User: My target is an archaeal PRC-barrel domain-containing protein: MTGVTKGERVDAKGIVGKTIVGKSGKKIGTVEDLIYEVRTGELVYLAIKNATAYANTFQFEKSDEGFEEIPYSAVISIGDFVVVAEEDII
My starting nanobody is: EVQLVESGGGLVQPGGSLRLSCAASGFTFSDYWMSWVRQAPGKGLEWVADISQDGSEKYYVDSVKGRFTISRDNAKKSLYLQMNSLRAEDTAVYYCARLRKGSGGKLYFRHRGQGTLVTVSS

The two are predicted to dock like this:
Amino acid sequence: MTGVTKGERVDAKGIVGKTIVGKSGKKIGTVEDLIYEVRTGELVYLAIKNATAYANTFQFEKSDEGFEEIPYSAVISIGDFVVVAEEDII
Amino acid sequence: EVQLVESGGGLVQPGGSLRLSCAASGFTFSDYWMSWVRQAPGKGLEWVADISQDGSEKYYVDSVKGRFTISRDNAKKSLYLQMNSLRAEDTAVYYCARLRKGSGGKLYFRHRGQGTLVTVSS
């Protein structure tokens, strides 16, 4: 099972502030903001705040401002939590 | 704190003109490419124009070429969009965006203003 939601459009504003968890059930952090590619308007990364000790075991991409970033392609599902595949965080 | 404040929107008839402004603060404005993006009611974000740090490179979506001009004044930390020959399909909220460089030459943004509404209607 990948992180792709079949046919569903996700309200991007509703993601900010949600808790991020891995498939393991372990908490990673909180969505701080959304990062878009300008030419396509596509959501490409989630910026993270409140990274947990578990999150520190990953090698995140970082913004110029030092925020850790998760590729949006790693997201499996969005509900009360944002669920990500840890193996897709690099 | 990075802040971008758009202004200059309003109601205008087809064929009219407007000039949008964006006041930037909280960062070294001249270090960054800037962009205008827009969002029509019920639609996704659409790229409008980019401008390089010194203003020497400007790029436009095909639908606005020849009608819109992006410009910047680094001394005033301001970005502008001159919109001429406006059409109903230009109706949207317009946002000023600060760009960062991503892999493969792509440009990303996180920081955008609250937007300014442009309505083109008879």
Where is the site?

Advisor: It centers on the target's strand from Glu32 to Glu37, followed by Val38 and Arg39, with acidic Asp64, Glu65 and Glu69 nearby. Numbering is sequential along each chain, not an antibody scheme. All structures and outcomes here are computed predictions, and experiments might disagree.

User: In the binder's CDR3 loop, Arg100 salt-bridges target Glu69, and Arg110 bridges Glu32, Asp33 and Glu65. Would R100I with R110F outcompete the parent sequence, meaning the best so far?

Advisor: No, it is predicted to lose badly. No reliable pose emerges, plausibly because hydrophobic side chains cannot replace those charge pairs.

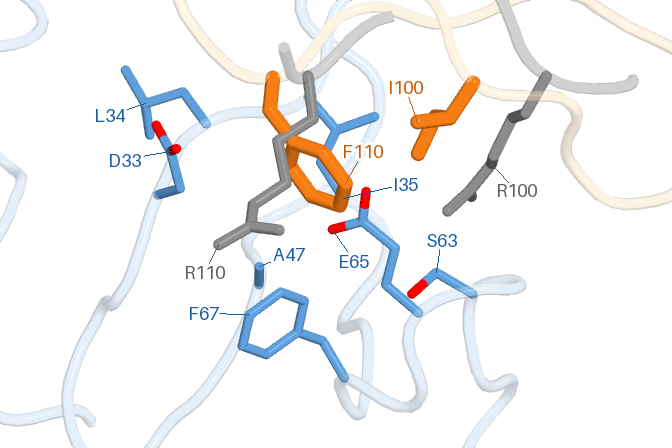
R110F and R100I near target Asp33, Ile35 and Glu65, with old side chains gray, new ones orange and target residues blue. The close-ups each come from a single predicted structure, whose polar contacts are dashed; only those that persist from model to model count as bonds in the text.

User: Binder Leu99 touches target Val38, and Lys106 touches Glu37. Say what L99T with K106F does to the interaction.

Advisor: It greatly loosens the modelled interaction. The binder shifts, with Phe106 against target Ile35 through Glu37, while Thr99 only grazes Val38. Lost hydrophobic cover there may contribute.

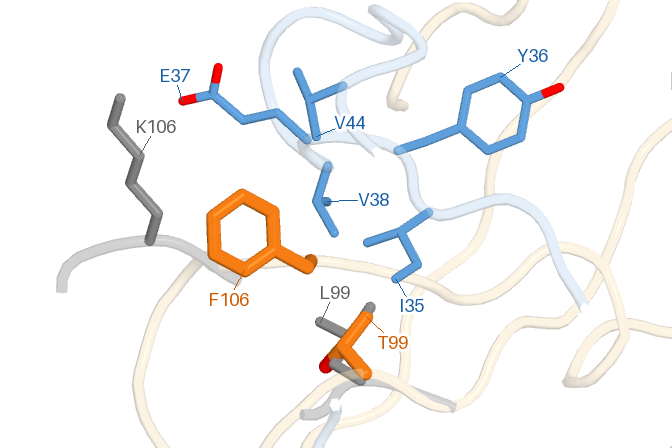
K106F and L99T near target Ile35 through Val38, with the old binder overlaid on the new pose.

User: Ser35 in CDR1 grazes target Val38, while Phe109 contacts Tyr36 and Val38. Suppose S35Y and F109W are present. Is the binder poorer?

Advisor: Yes, predicted to be far poorer, with no dependable pose. The larger rings may crowd the interface.

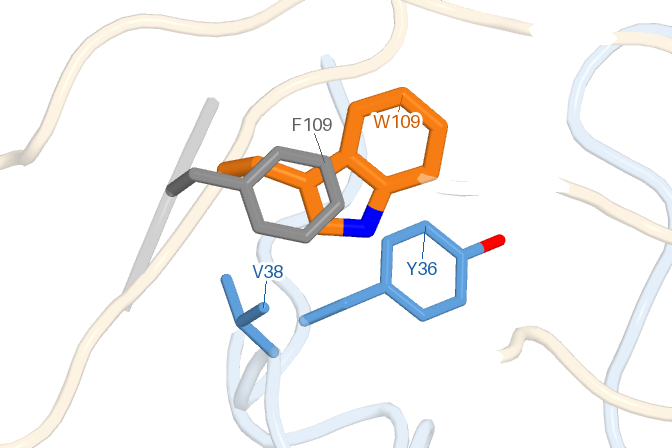
F109W beside target Tyr36 and Val38.

User: Tyr59 in CDR2 brushes target Arg39, and Leu99 rests on Val38. Does Y59M with L99Y leave binding intact?

Advisor: No, predicted binding suffers greatly. Both replacements contact the same partners, but the pose moves. The contacts alone don't explain the loss.

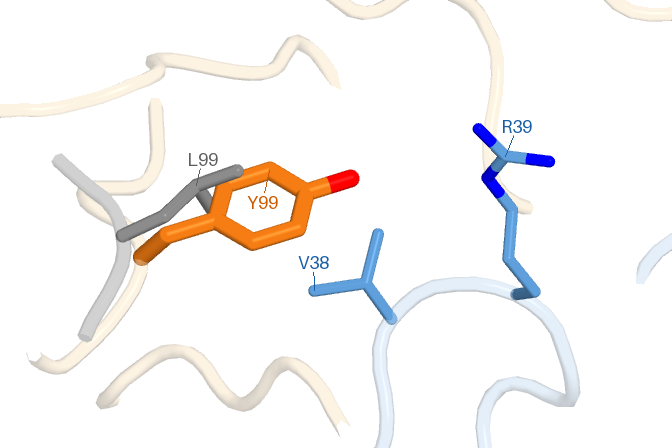
L99Y beside target Val38 and Arg39.

User: Binder Leu107 pairs backbones with target Val38, and Tyr108 covers Ile35 through Glu37, Val44 and Tyr45. I only have budget for improvements. Does L107F with Y108S qualify?

Advisor: It qualifies; predicted binding goes up, and this becomes the parent sequence. CDR3 slides along the target strand: Phe107 pairs backbones with Tyr36, Gly105 with Val38, and Ser108 hydrogen-bonds to Asp33. Binder Lys106 takes over Tyr108's patch. This new alignment probably fits better, though neither mutation is tested alone.

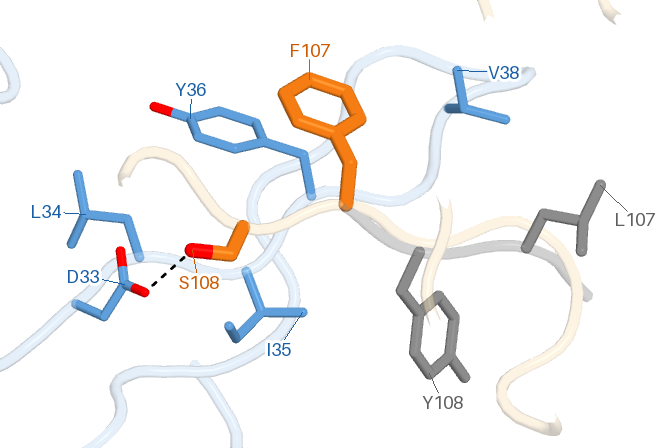
Y108S and L107F near target Asp33, Tyr36 and Val38, with the old binder overlaid on the new pose.

User: Binder Arg100 still bridges target Glu69, and Arg110 bridges Glu32. Should I expect R100Y with R110G to change binding?

Advisor: Expect a large change for the worse. Tyr100 hydrogen-bonds to target Ser63 and Glu69, but both bridges disappear, and the binder shifts, separating its Asp50 from target Arg39. Lost charge pairing is a likely cause.

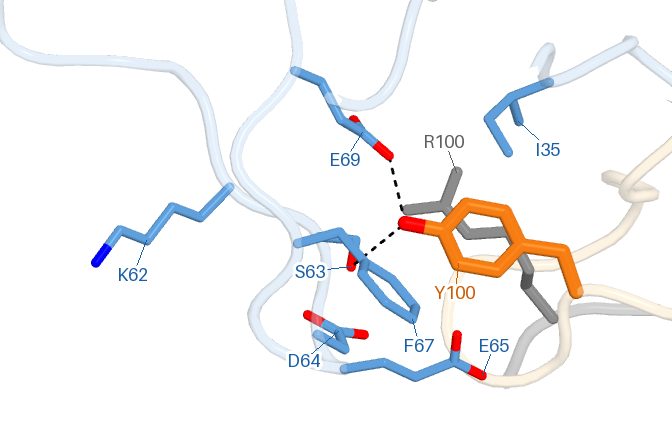
R100Y among target Ile35, Ser63 and Glu69.

User: Binder Ser35 skims target Val38, and Arg110 engages Glu32 and Asp33. Would S35R with R110K outcompete the parent sequence?

Advisor: No, it is predicted to lose heavily, without a credible pose. Lysine preserves the charge, so the bulky Arg35 seems the likelier culprit.

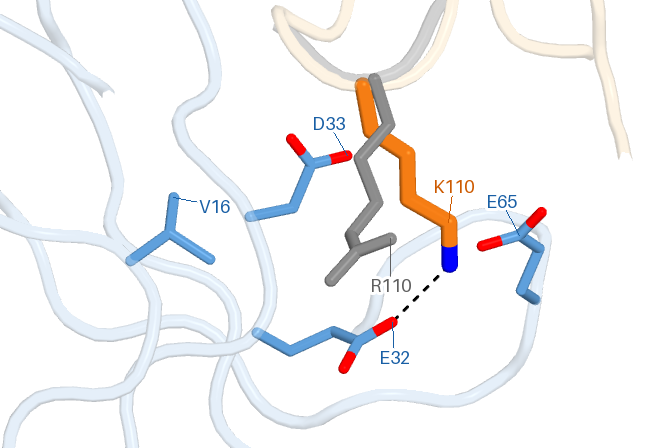
R110K near target Glu32, Asp33 and Glu65.

User: Binder Tyr59 brushes target Arg39, while Lys106 bridges Glu37 and lies across Ile35, Val44 and Tyr45. What do Y59G and K106R do?

Advisor: They loosen the predicted interaction. Gly59 makes no lasting contact, and Arg106 keeps the bridge but leaves that hydrophobic patch, suggesting charge alone is insufficient.

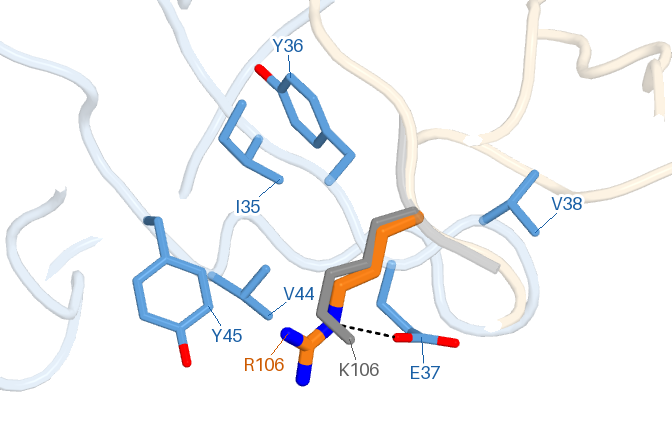
K106R near target Ile35, Glu37, Val44 and Tyr45.

User: Asp50 in CDR2 pairs with target Arg39, and Arg100 with Glu69. With D50F and R100Q, is the binder poorer?

Advisor: Yes, in the predictions. Phe50 meets target Val38 and Arg39, and Gln100 meets Ile35 and Asp64, but this packing apparently cannot repay the lost salt bridges.

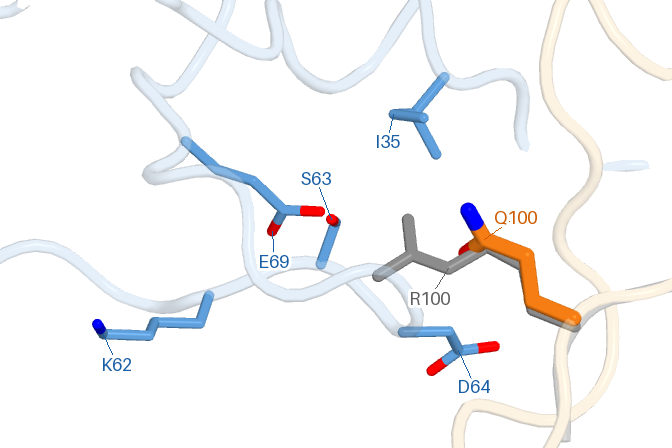
R100Q near target Ile35, Asp64 and Glu69.

User: Binder Leu99 covers target Val38, and Gly105 bonds to its backbone. Does L99D with G105S leave binding intact?

Advisor: No, computed binding falls steeply. Ser105 keeps the backbone bond, but Asp99 hardly reaches Val38. A carboxylate probably suits that nonpolar neighbor poorly.

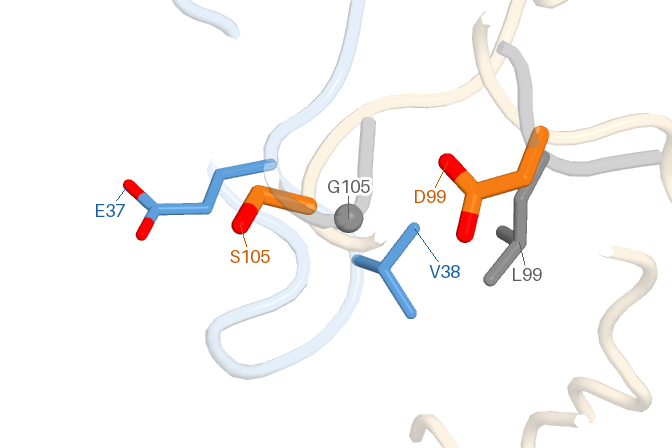
G105S and L99D beside target Glu37 and Val38.

User: Binder Phe107 lies against target Tyr36 and Val38, and Ser108 bonds to Asp33. Does F107W with S108R merit my budget?

Advisor: It doesn't; predicted binding drops sharply. Trp107 retains those contacts and Arg108 bridges target Glu32 and Asp33, yet binder His111 loses its hydrogen bond to Glu65. The added bulk may disturb neighboring contacts.

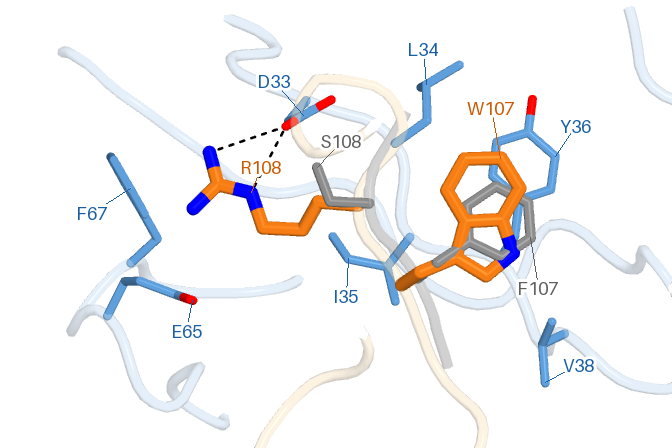
S108R and F107W near target Asp33, Tyr36 and Val38.

User: Binder Ser35 grazes target Val38, and Gly105 pairs with its backbone. Should I expect S35N with G105E to change binding?

Advisor: Expect it to become much worse. Asn35 remains a marginal contact, while Glu105 keeps the backbone bond but sits near target Glu37, probably causing repulsion.

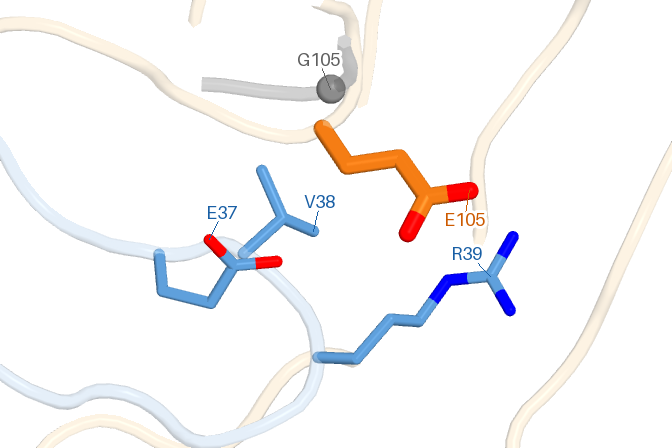
G105E beside target Glu37, Val38 and Arg39.

User: Binder Gly105 bonds to target Val38, and Phe107 covers Tyr36 and Val38. Would G105S with F107L outcompete the parent sequence?

Advisor: No, it is expected to lose. The backbone bonds survive, but leucine may cover that surface less fully than an aromatic ring.

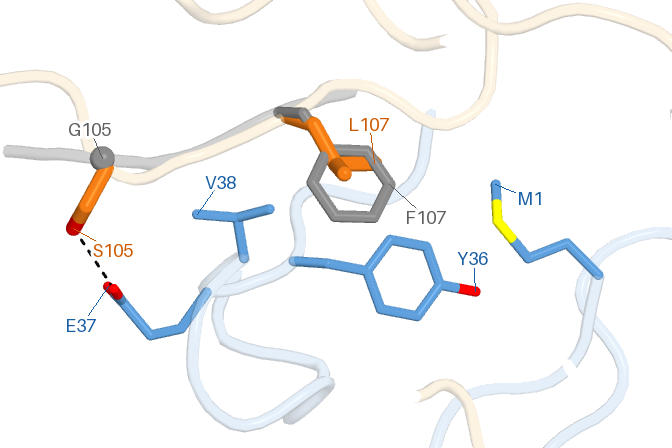
F107L and G105S near target Tyr36, Glu37 and Val38.

User: Binder Arg100 bridges target Glu69, and Lys101's backbone bonds to Asp64. Say what R100E with K101E does.

Advisor: It loosens the modelled interaction. Glu101 has no stable contact, and Glu100 sits beside target Asp64, where like charges probably repel.

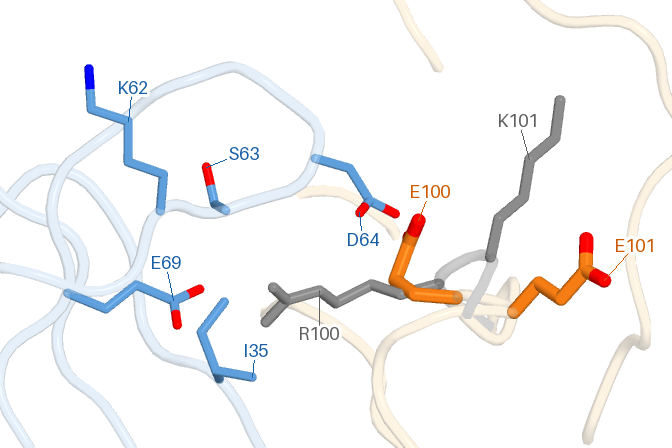
R100E and K101E near target Ser63, Asp64 and Glu69.

User: Binder Arg100 also touches target Ile35 and Ser63, while Gly104 skims Glu37. Suppose R100L and G104H are present. Is the binder poorer?

Advisor: Yes, predicted to be much poorer. Leu100 meets target Glu65, His104 meets Tyr45, and CDR3 slips back to its starting backbone pairing. Losing either the salt bridge or glycine's flexibility could be responsible.

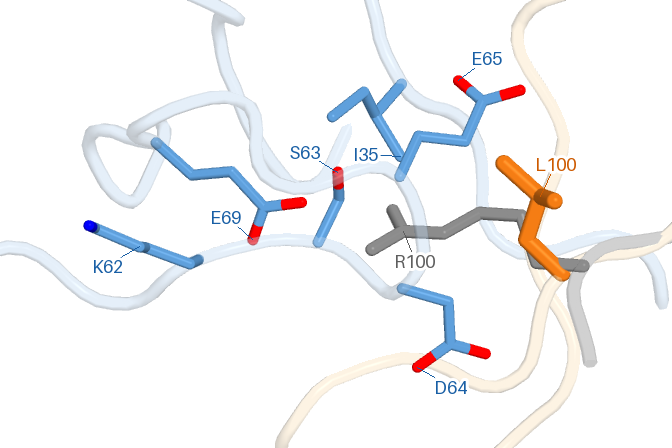
R100L near target Ile35, Glu65 and Glu69.

User: Binder Phe109 contacts target Ala12 and Leu34, and Arg110 bridges Glu32. Does F109L with R110K leave binding intact?

Advisor: Yes, and predicted binding improves, making this the parent sequence. Leu109 gives up target Ala12 but keeps its backbone bonds to Asp33 and Leu34. Lys110 retains the bridge and adds packing against Glu32. The smaller pair may settle more comfortably along the strand.

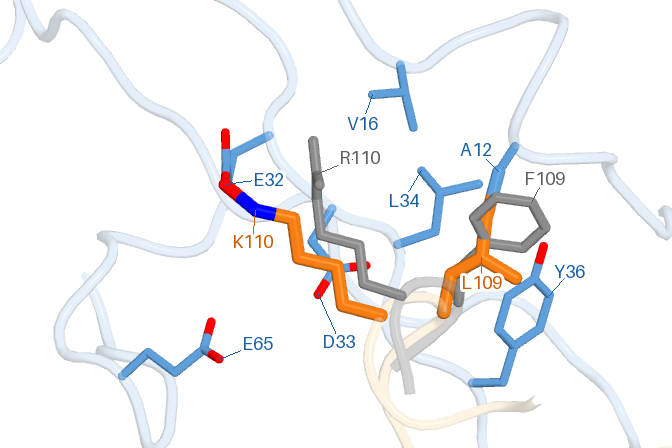
F109L and R110K near target Ala12, Glu32, Asp33 and Leu34.

User: Binder Ser103 brushes target Asp64, and Gly105 bonds to Val38. Should I expect S103G with G105S to change binding?

Advisor: Expect it to stay about the same, so the parent sequence stands. Gly103 makes no persistent contact, while Ser105 keeps the bond and rests against Val38. Serine seems tolerable here, which points toward L99D and F107L in the earlier losses.

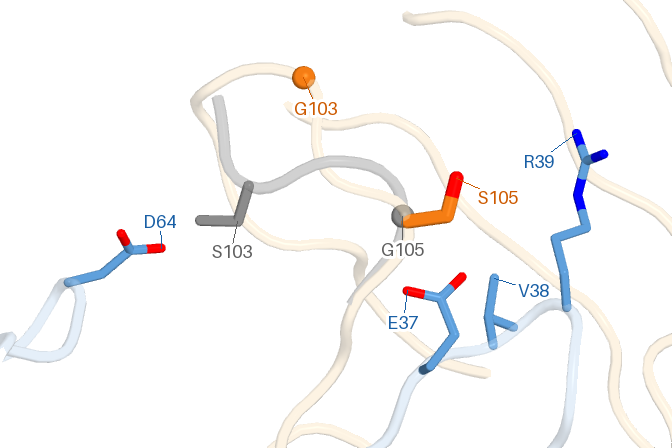
G105S and S103G near target Val38 and Asp64.

User: Binder Lys106 bridges target Glu37 and covers the adjoining patch, while Leu109 touches Leu34. Does K106L with L109F qualify for my budget?

Advisor: It doesn't; predicted binding is flat, so neither is kept. Leu106 loses the bridge but still touches target Ile35 and Tyr45, while Phe109 adds Ala12, Lys13 and Tyr36. Gains and losses may cancel.

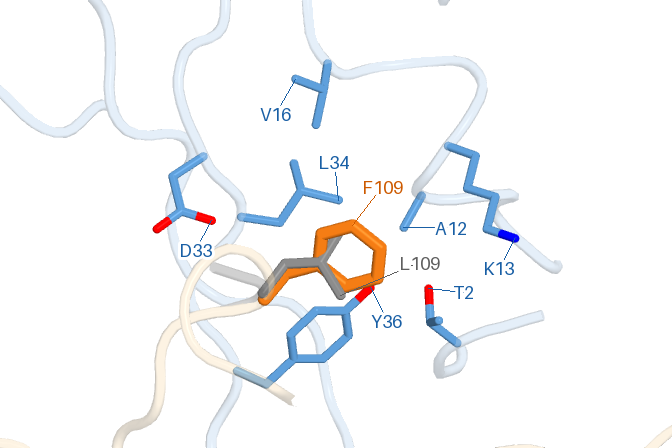
L109F among target Ala12, Lys13, Leu34 and Tyr36.

User: Binder Ser35 skims target Val38, and Lys110 bridges Glu32. Would S35K with K110H outcompete the parent sequence?

Advisor: No, it is predicted to fall far behind, with no trustworthy pose. Mostly neutral histidine may forfeit the bridge, and Lys35 may not fit.

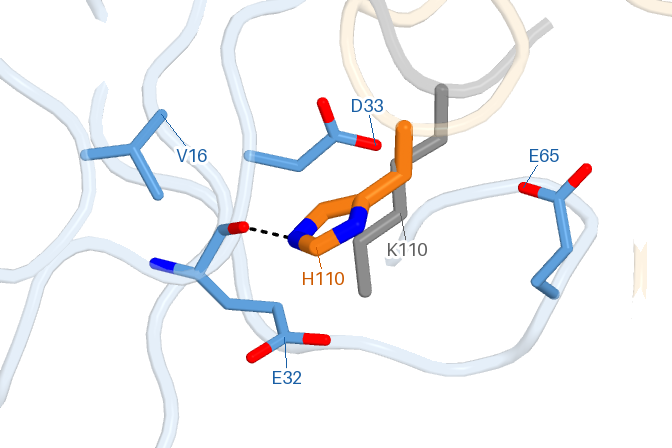
K110H near target Glu32, Asp33 and Glu65.

User: Which design is best overall?

Advisor: The one carrying L107F, Y108S, F109L and R110K, with a confidently modelled interface and better predicted binding than the start: EVQLVESGGGLVQPGGSLRLSCAASGFTFSDYWMSWVRQAPGKGLEWVADISQDGSEKYYVDSVKGRFTISRDNAKKSLYLQMNSLRAEDTAVYYCARLRKGSGGKFSLKHRGQGTLVTVSS

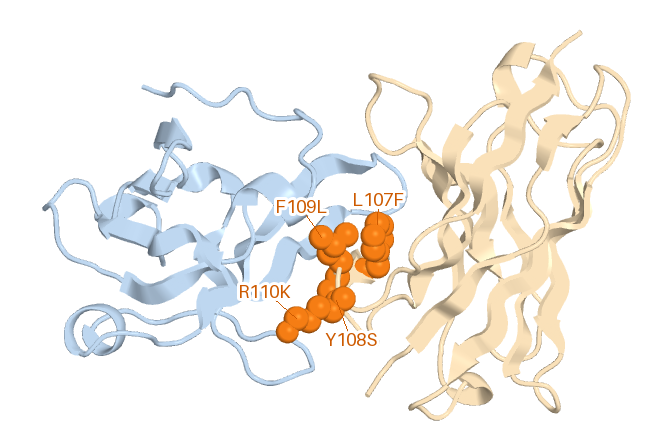
The final complex, with the target pale blue, the binder pale orange and mutated side chains as orange spheres.

User: What does this target want from a binder?

Advisor: The predictions favor a CDR3 that pairs backbones with the target strand, joining binder positions 105, 107 and 109 to Val38, Tyr36 and Leu34. They favor a small residue at 105, phenylalanine at 107, serine at 108 for target Asp33, and a hydrophobic residue at 109. Binder Arg100, Lys106 and Lys110 complement target Glu69, Glu37 and Glu32, while Asp50 answers Arg39. Binder Leu99 and framework Leu45 and Trp47 cover target Tyr36 and Val38.

The predictions disfavor acidic residues at binder positions 99 to 101 or 105, replacing Arg100 or Leu99, extra bulk at 107 and 108 in the new alignment, and enlarging Ser35. Because the mutations come in pairs, each single-position preference remains an inference.